Mutating a minibinder against a YiiX/YebB-like hydrolase

A lone histidine sits on a loop of this binding site, in the company of lysines, tyrosines and leucines. The target is a YiiX/YebB-like N1pC/P60 family cysteine hydrolase from Apilactobacillus, possibly one domain of it, and the binder has 63 residues.

Target sequence: MRNGDLLFVRSKNSKLEQMIADSTSQKHDYTHVGILIDKHVVNATTKYGCIKESLDEFISEQKAPIDIFRIMNKRIDFDLIRQRAEAMLGLPYNHSFLQANKGLYCSELITEIFKDYHIFQLEPLKFGTGEQVKYWEQYYQKLGLTLPKDELGSSPNSLVDSDKLKFVETIKKAG

Starting binder: FVEFTEEQLERLRRIFESNGVPFDAERVEFAFEILGFEEFEEFEEFLRKQLKDPEEREKLFSY

In silico complex, binder last:
């Protein structure tokens, strides 16, 4: 692993995490993503907002294998990436998933760090079908909102499909 | 969404009241879900820590 690598995880312990995985892809089941900065993981978490934690601590928190991806773009200025990631520390989590709102959701952190590099493409938010849509309607109602229509955003599963990413390795957990 | 038992709600009410924070059952049940908790005891411990810190307390229900 090296600086700028992306860590994709499949934590599905909560209903929210399960709905994120089930609603955003039929091909992948990632629920969260972080970025490696100087042996630490920077990530936007629902519980603590945008935080920096040691790589060892991040790995110890995961119950499933972690997939590592690398951006294949030699023109990336890592000092700028580090500066952007560190400037985002302390921002709250963006629970609405609407990018105009304050804070950052997990994949939003990543797309904001790499904006202007054309690594990722935003797409309409996905809310699945049937019971998934019902869950998200209730979720947004409790936020005082209606289910968004045609709002652009991202998810861990849309990021991992970028043709600019290369799989590096899987970190497996001793069970 | 989760609905806590009367015993669970009373345990959480005591935590809020001991820190001078108003308690609302519906708000805490939504917080459990939106913050991504699976286990009540983990959420209870989280609230004990967050409600003691004035800065974290202020942020806790800002959605």
């Amino acid at each position: 692993m090296r600086n700028g690598d992306l860590l994709f995880v499949r934590s599905k312990n909560s209903k929210l995490e399960q709905m994120i995985a089930d609603s955003t892809s039929q091909k992948h089941d990632y629920t969260h993503v972080g970025i490696l900065i100087d042996k630490h993981v920077v990530n936007a978490t629902t519980k603590y907002g945008c935080i920096k934690e040691s790589l060892d601590e991040f790995i110890s928190e995961q119950k499933a294998p972690i997939d590592i991806f690398r951006i294949m773009n030699k023109r990336i200025d890592f000092d700028l990436i580090r500066q952007r990631a560190e400037a985002m520390l302390g921002l709250p989590y963006n629970h609405s998933f609407l990018q105009a709102n304050k804070g950052l959701y997990c994949s939003e952190l990543i797309t904001e760090i790499f904006k202007d590099y054309h690594i990722f493409q935003l797409e309409p938010l996905k809310f699945g079908t049937g019971e998934q849509v019902k869950y998200w309607e209730q979720y947004y109602q409790k936020l005082g909102l209606t289910l968004p229509k045609d709002e652009l955003g991202s998810s861990p599963n849309s990021l991992v499909d970028s043709d600019k990413l290369k799989f590096v390795e899987t970190i497996k957990k001793a069970g | 969404f989760v609905e806590f038992t009367e015993e669970q709600l009373e345990r959480l009410r005591r935590i809020f009241e001991s820190n001078g924070v108003p308690f609302d059952a519906e708000r805490v049940e939504f917080a459990f879900e939106i913050l991504g908790f699976e286990e009540f005891e983990e959420f209870e411990e989280f609230l004990r820590k967050q409600l003691k810190d004035p800065e974290e307390r202020e942020k806790l229900f800002s959605y």

Every structure and binding outcome here is computed; none is measured. Each variant is built on and compared with the incumbent, the best design so far. Mutations are always in the binder, and the residues they contact belong to the target.

Variant 1. Binder Glu33, in helix 2, rests against target Lys15. What does Glu33→Arg do? Prediction: a large loss, with no reliable bound arrangement. Arginine probably brings unwelcome positive charge close to the lysine. The starting design remains the incumbent.

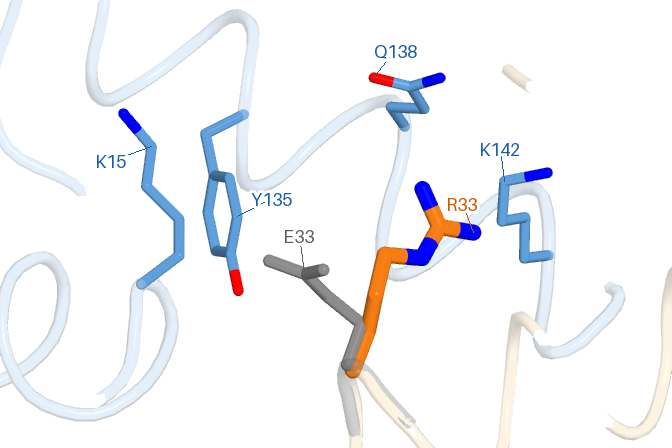
Glu33→Arg overlaid on the incumbent's pose near target Lys15 and Tyr135, with the old side chain gray, the new one orange and target residues blue. These views use one predicted model apiece and draw its polar contacts as dashes; the text follows the consensus of the predictions, so the two can differ.

Variant 2. Phe30 in helix 2 contacts target Lys142 and Leu143, while Glu38 in a loop meets Asn13. How do Phe30→Tyr and Glu38→Arg fare together? Prediction: the pair ranks far worse and is dropped. Tyr30 hydrogen-bonds to the Tyr139 backbone but leaves Leu143. Arg38 hydrogen-bonds to Asn13 but lies near target Lys63. Charge repulsion may outweigh the new bonds, though neither mutation is tested alone.

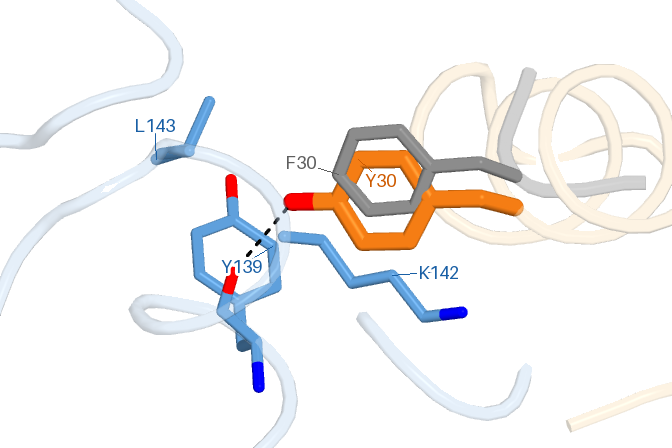
Phe30→Tyr beside target Tyr139, Lys142 and Leu143.

Variant 3. Leu35 in helix 2 makes backbone hydrogen bonds to target Thr46 and Lys47, and loop residue Phe37 lies against Lys47. In helix 3, Glu42 grazes Lys47 and Gln50 grazes Tyr48. What follows from Leu35→Pro, Phe37→Met, Glu42→Ile and Gln50→Gly? Prediction: binding is greatly reduced, no convincing complex emerges, and the incumbent stays. Proline and glycine both tend to destabilize helices, so the backbone that meets the target may be disturbed.

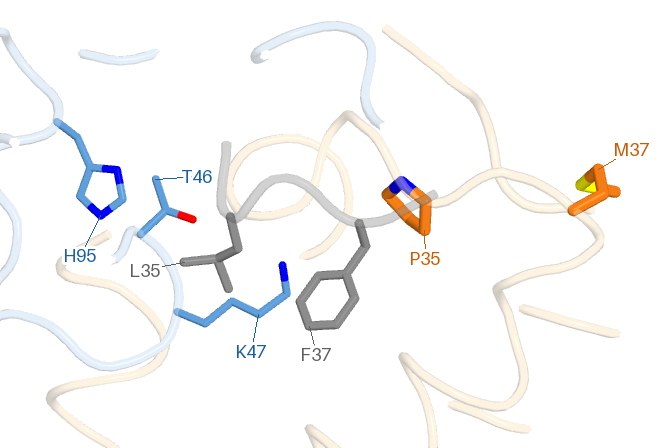
Leu35→Pro and Phe37→Met overlaid on the incumbent's pose near target Thr46, Lys47 and His95.

Variant 4. The binder's last residue, Tyr63, touches target His95 and Leu143. What is the effect of Tyr63→Met? Prediction: the variant is inferior by the score and is set aside. Met63 keeps His95 but loses Leu143, and binder Gly36 loses its backbone hydrogen bond to Lys47. A broad ring seems to span this patch better than a flexible chain.

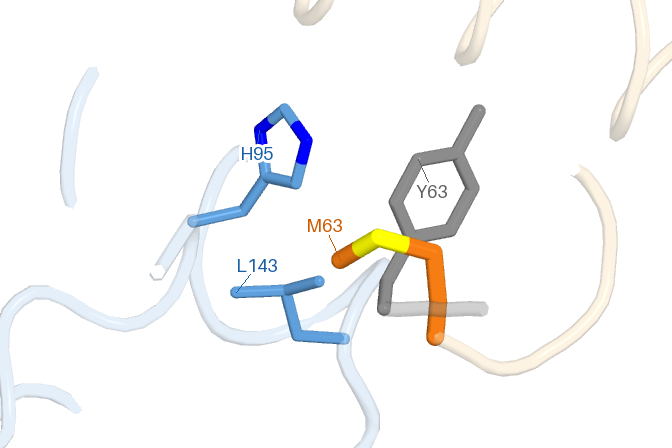
Tyr63→Met with target His95 and Leu143.

Variant 5. Phe1 lies across target Tyr135, Gln138, Tyr139 and Lys142. Glu33 meets Lys15, Leu35 holds Thr46 and Lys47, and Gln50 brushes Tyr48. How does the set Phe1→Met, Glu33→Asp, Leu35→Phe and Gln50→Ile rank? Prediction: worse, so it is not kept. Met1 and Asp33 make only glancing contact, and Ile50 nothing steady. Phe35 reaches His95, but both it and binder Gly36 lose their backbone bonds to Lys47. These losses plausibly outweigh a new salt bridge from binder Glu42 to Lys47.

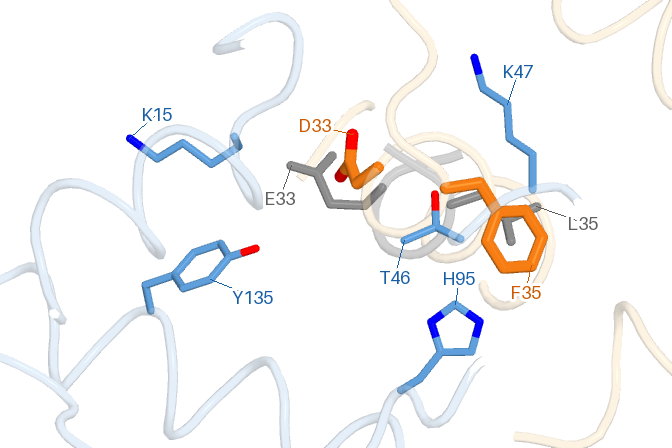
Leu35→Phe and Glu33→Asp among target Lys15, Thr46, Lys47 and His95.

Variant 6. Glu33 contacts target Lys15, and Glu38 contacts Asn13. What comes of Glu33→Leu with Glu38→Asp? Prediction: a gain, and this becomes the incumbent. Leu33 still lies against Lys15, while Asp38 touches Ser14 as well as Asn13. Leucine may suit the lysine's hydrocarbon stem, and the shorter acid may fit the polar loop more closely. The credit belongs to the pair.

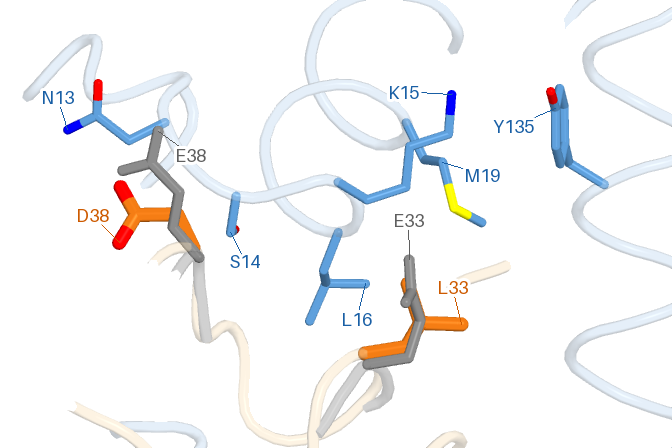
Glu33→Leu and Glu38→Asp near target Asn13, Ser14, Lys15 and Leu16.

Variant 7. Gly36, just past helix 2, forms a backbone hydrogen bond to target Lys47. What does Gly36→Ala change? Prediction: binding is essentially unchanged, and the incumbent keeps its glycine. Ala36 preserves the bond and adds contact with Leu16 and Thr46, while binder Ile34 loses touch with Leu143. The methyl group fits, but the trade appears even.

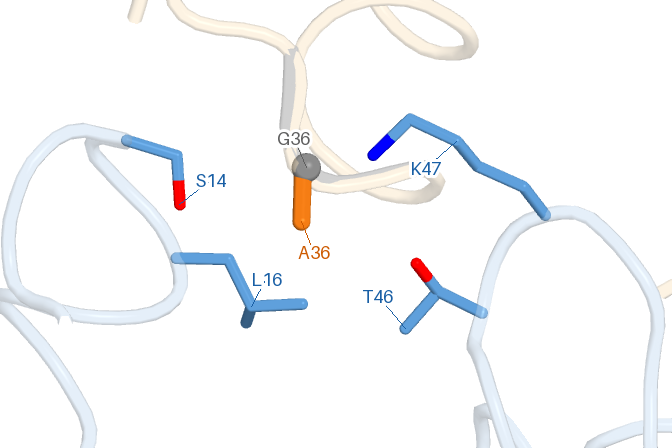
Gly36→Ala with target Leu16, Thr46 and Lys47.

Variant 8. Phe1 now touches target Gln138, Tyr139 and Lys142, Leu33 touches Lys15, and Asp38 touches Asn13 and Ser14. Glu39 has no lasting partner. Where do Phe1→Met, Leu33→Glu, Asp38→Glu and Glu39→Asp leave the design? Prediction: it ranks worse, and the mutations are discarded. Met1 retains only Lys142, Glu38 only Asn13, and Asp39 stays unengaged, although Glu33 adds a hydrogen bond to Tyr135. Undoing both mutations of variant 6 is a likely contributor.

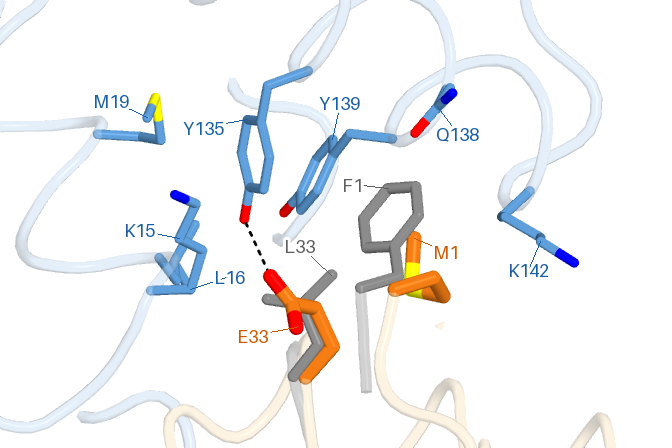
Phe1→Met and Leu33→Glu near target Lys15, Tyr135, Tyr139 and Lys142.

Variant 9. Leu35 bonds through its backbone to target Thr46 and Lys47, and also leans on Lys47. What happens with Leu35→Tyr? Prediction: binding is improved, making this the incumbent. Tyr35 keeps both bonds and lies against Thr46, Lys47 and His95, while binder Phe30 gains Tyr139. The ring probably helps by reaching the histidine without giving up the lysine, which Phe35 did not manage among the other mutations of variant 5.

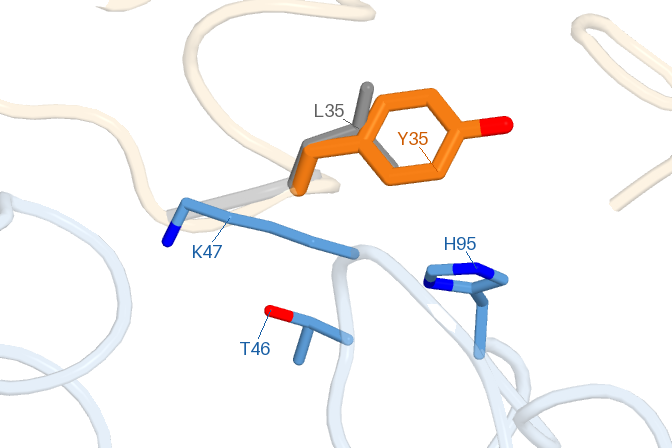
Leu35→Tyr with target Thr46, Lys47 and His95.

Variant 10. Phe1 contacts target Gln138, Tyr139 and Lys142, and Gly36 bonds to Lys47. Neither Phe4 nor Gln50 has a steady partner. What is the result of Phe1→Met, Phe4→Leu, Gly36→Ala and Gln50→Arg? Prediction: the variant is superior by the score, and all four are carried forward. Met1 touches just Gln138, Leu4 stays unengaged, Ala36 adds Leu16 and Thr46, and Arg50 hydrogen-bonds to the Lys47 backbone. Binder Val2 now meets Lys15 and binder Glu26 forms a salt bridge with Lys142, although Ile34 loses a backbone bond to His95 and Phe46 leaves Tyr48. Since Ala36 alone made no difference earlier, the gain may come from the other mutations or their combination.

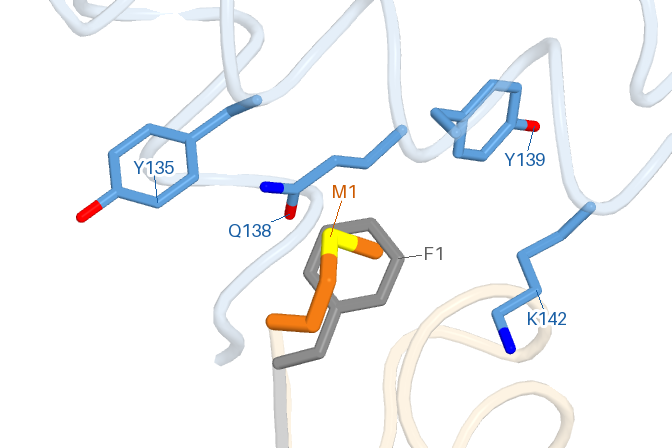
Phe1→Met beside target Tyr135, Gln138, Tyr139 and Lys142.

Variant 11. Phe30 covers target Tyr139, Lys142 and Leu143, and Ile34 in helix 2 meets His95 and Tyr139. Phe37 and Arg50 both engage Lys47. How do Phe30→Trp, Ile34→Gln, Phe37→Ala and Arg50→Met fare? Prediction: a large loss, with no trustworthy placement on the target, so the incumbent stands. Added bulk at 30, polarity at 34, a missing ring at 37 and a missing hydrogen-bond donor at 50 could each contribute.

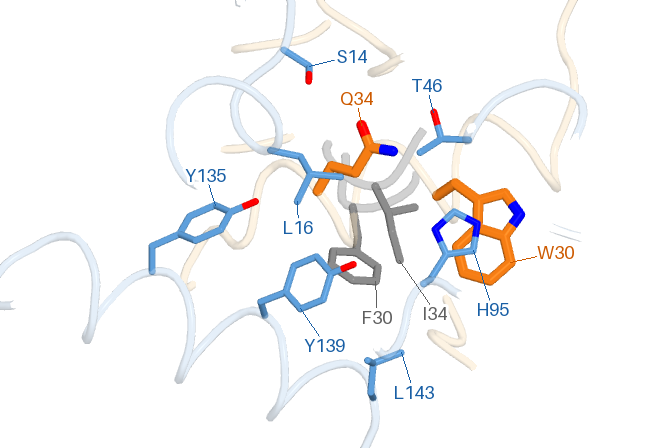
Ile34→Gln and Phe30→Trp near target His95, Tyr139 and Leu143.

Variant 12. Ile34 touches target His95 and Tyr139, Tyr35 spans Thr46, Lys47 and His95, Ala36 meets Leu16, Thr46 and Lys47, and Asp38 meets Asn13 and Ser14. What do Ile34→Leu, Tyr35→Leu, Ala36→Gly and Asp38→Glu do? Prediction: the set ranks far worse and is not adopted. Leu34 keeps the same partners, but Leu35 loses His95 and Gly36 loses its bond to Lys47. Glu38 gives up Ser14 and gains a salt bridge with target Lys63, which apparently cannot make up for the thinner packing.

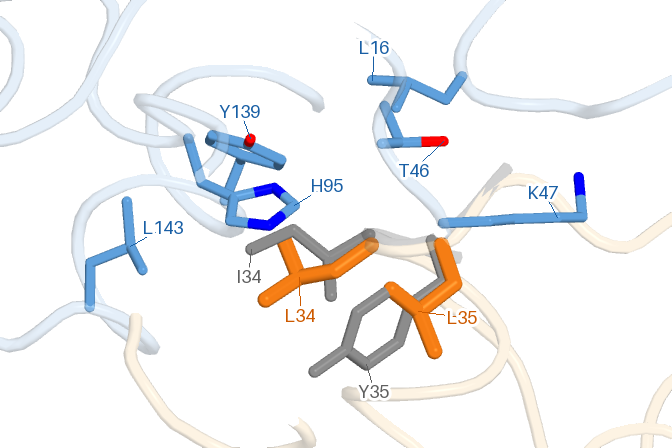
Tyr35→Leu and Ile34→Leu among target Thr46, Lys47, His95 and Tyr139.

Variant 13. Met1 touches target Gln138, Val2 touches Lys15, Asp38 lies by Asn13 and Ser14, and Tyr63 lies on His95 and Leu143. What follows from Met1→Gln, Val2→Gln, Asp38→His and Tyr63→His? Prediction: binding is sharply reduced, the complex cannot be modelled with confidence, and nothing is kept. Making both ends of the binder more polar may weaken their packing, and position 38 also loses its negative charge.

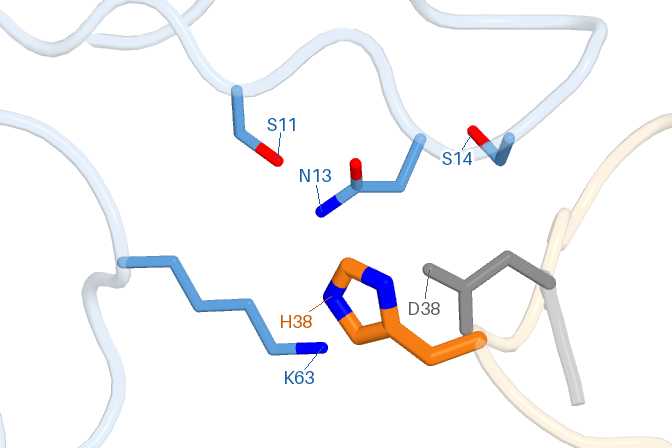
Asp38→His overlaid on the incumbent's pose near target Asn13, Ser14 and Lys63.

Variant 14. Tyr35 lies against target Thr46, Lys47 and His95. What does Tyr35→Leu do by itself? Prediction: it is far inferior by the score, so tyrosine stays. Leu35 retains the backbone bonds but no longer packs against Thr46 or His95. Binder Leu33 also loses Tyr139, while binder Phe46 regains Tyr48. Together with variant 9, this suggests that the tyrosine side chain adds much beyond the backbone bonds.

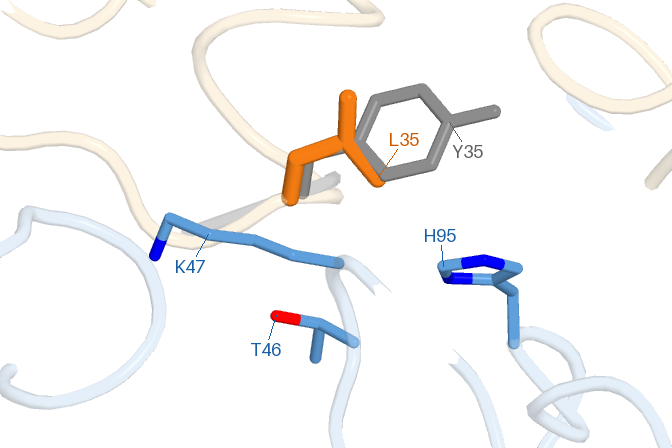
Tyr35→Leu with target Thr46, Lys47 and His95.

Variant 15. Phe30 contacts target Tyr139, Lys142 and Leu143, and Leu33 now reaches Lys15, Leu16 and Tyr139. Ala36 meets Leu16, Thr46 and Lys47, and Asp38 meets Asn13 and Ser14. How do Phe30→Tyr, Leu33→Val, Ala36→Met and Asp38→Ser compare? Prediction: a loss, leaving the incumbent in place. Tyr30 adds a hydrogen bond to the Tyr139 backbone, but Val33 only skims Leu16 and Tyr135. Met36 reaches Glu17 while losing the Lys47 bond, and Ser38 loses Ser14. Valine may be too short and methionine too long.

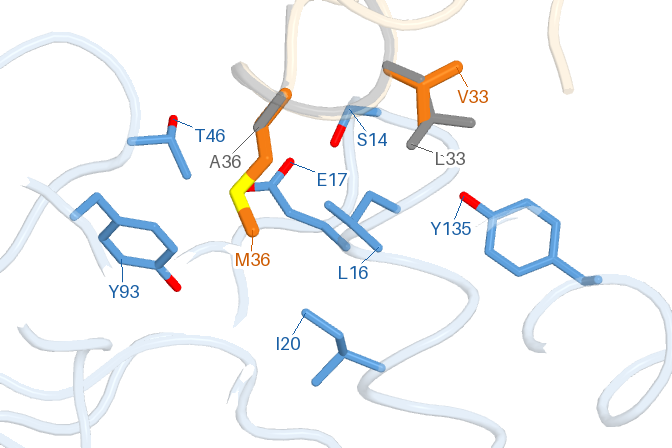
Ala36→Met and Leu33→Val near target Leu16, Glu17, Thr46 and Tyr135.

Variant 16. Ile34 sits against target His95 and Tyr139. What is the effect of Ile34→Asp? Prediction: the variant ranks far worse, finds no dependable binding position and is dropped. Tucking a carboxylate against these rings probably strips it of water with too little in return.

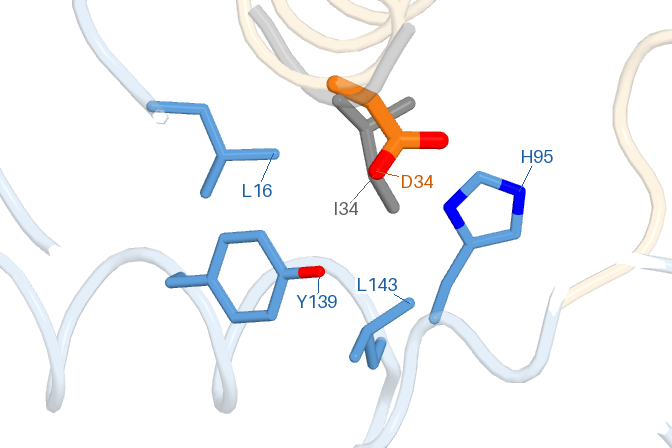
Ile34→Asp overlaid on the incumbent's pose near target Leu16, His95, Tyr139 and Leu143.

Variant 17. Met1, at the binder's N-terminus, touches target Gln138. What happens with Met1→Val? Prediction: binding is greatly reduced, no credible complex appears, and methionine stays. So modest a contact does not explain a loss this large.

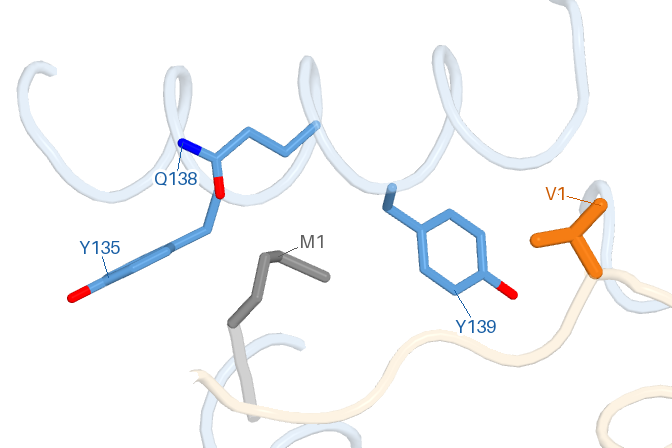
Met1→Val overlaid on the incumbent's pose near target Tyr135, Gln138 and Tyr139.

The best design is variant 10, which ranks far better than the start and has a confidently predicted interface. It carries Phe1→Met, Phe4→Leu, Glu33→Leu, Leu35→Tyr, Gly36→Ala, Glu38→Asp and Gln50→Arg.

Final binder: MVELTEEQLERLRRIFESNGVPFDAERVEFAFLIYAFDEFEEFEEFLRKRLKDPEEREKLFSY

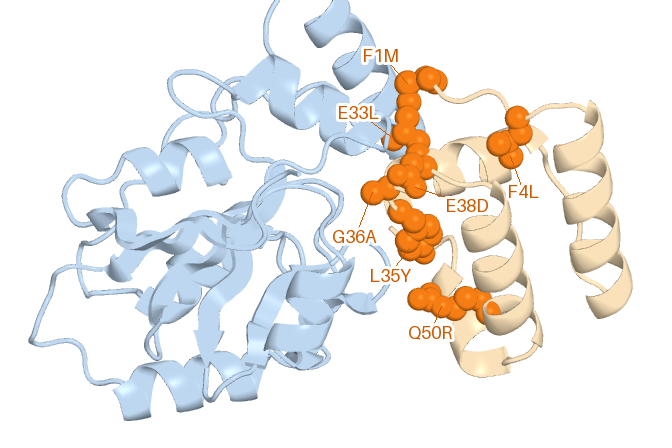
The final complex, with the target pale blue, the binder pale orange and side chains that differ from the start as orange spheres.

The predictions favor an interface carried by helix 2 and the loop after it. Single mutations support tyrosine at binder position 35, spanning target Thr46, Lys47 and His95, and a hydrophobic residue at 34, against His95 and Tyr139. They also favor tyrosine over methionine at 63 and methionine over valine at 1. Position 36 accepts glycine or alanine, either of which can bond through its backbone to Lys47.

With less certainty, because they changed only in groups, the predictions favor phenylalanine at 30 and 37, leucine at 33, aspartate at 38 beside target Asn13 and Ser14, and arginine at 50 reaching the Lys47 backbone. They argue against charge at 34, arginine at 33 and probably at 38, and mutations that disturb the backbone bonds at 35 and 36. An extra hydrogen bond or salt bridge does not by itself ensure better predicted binding.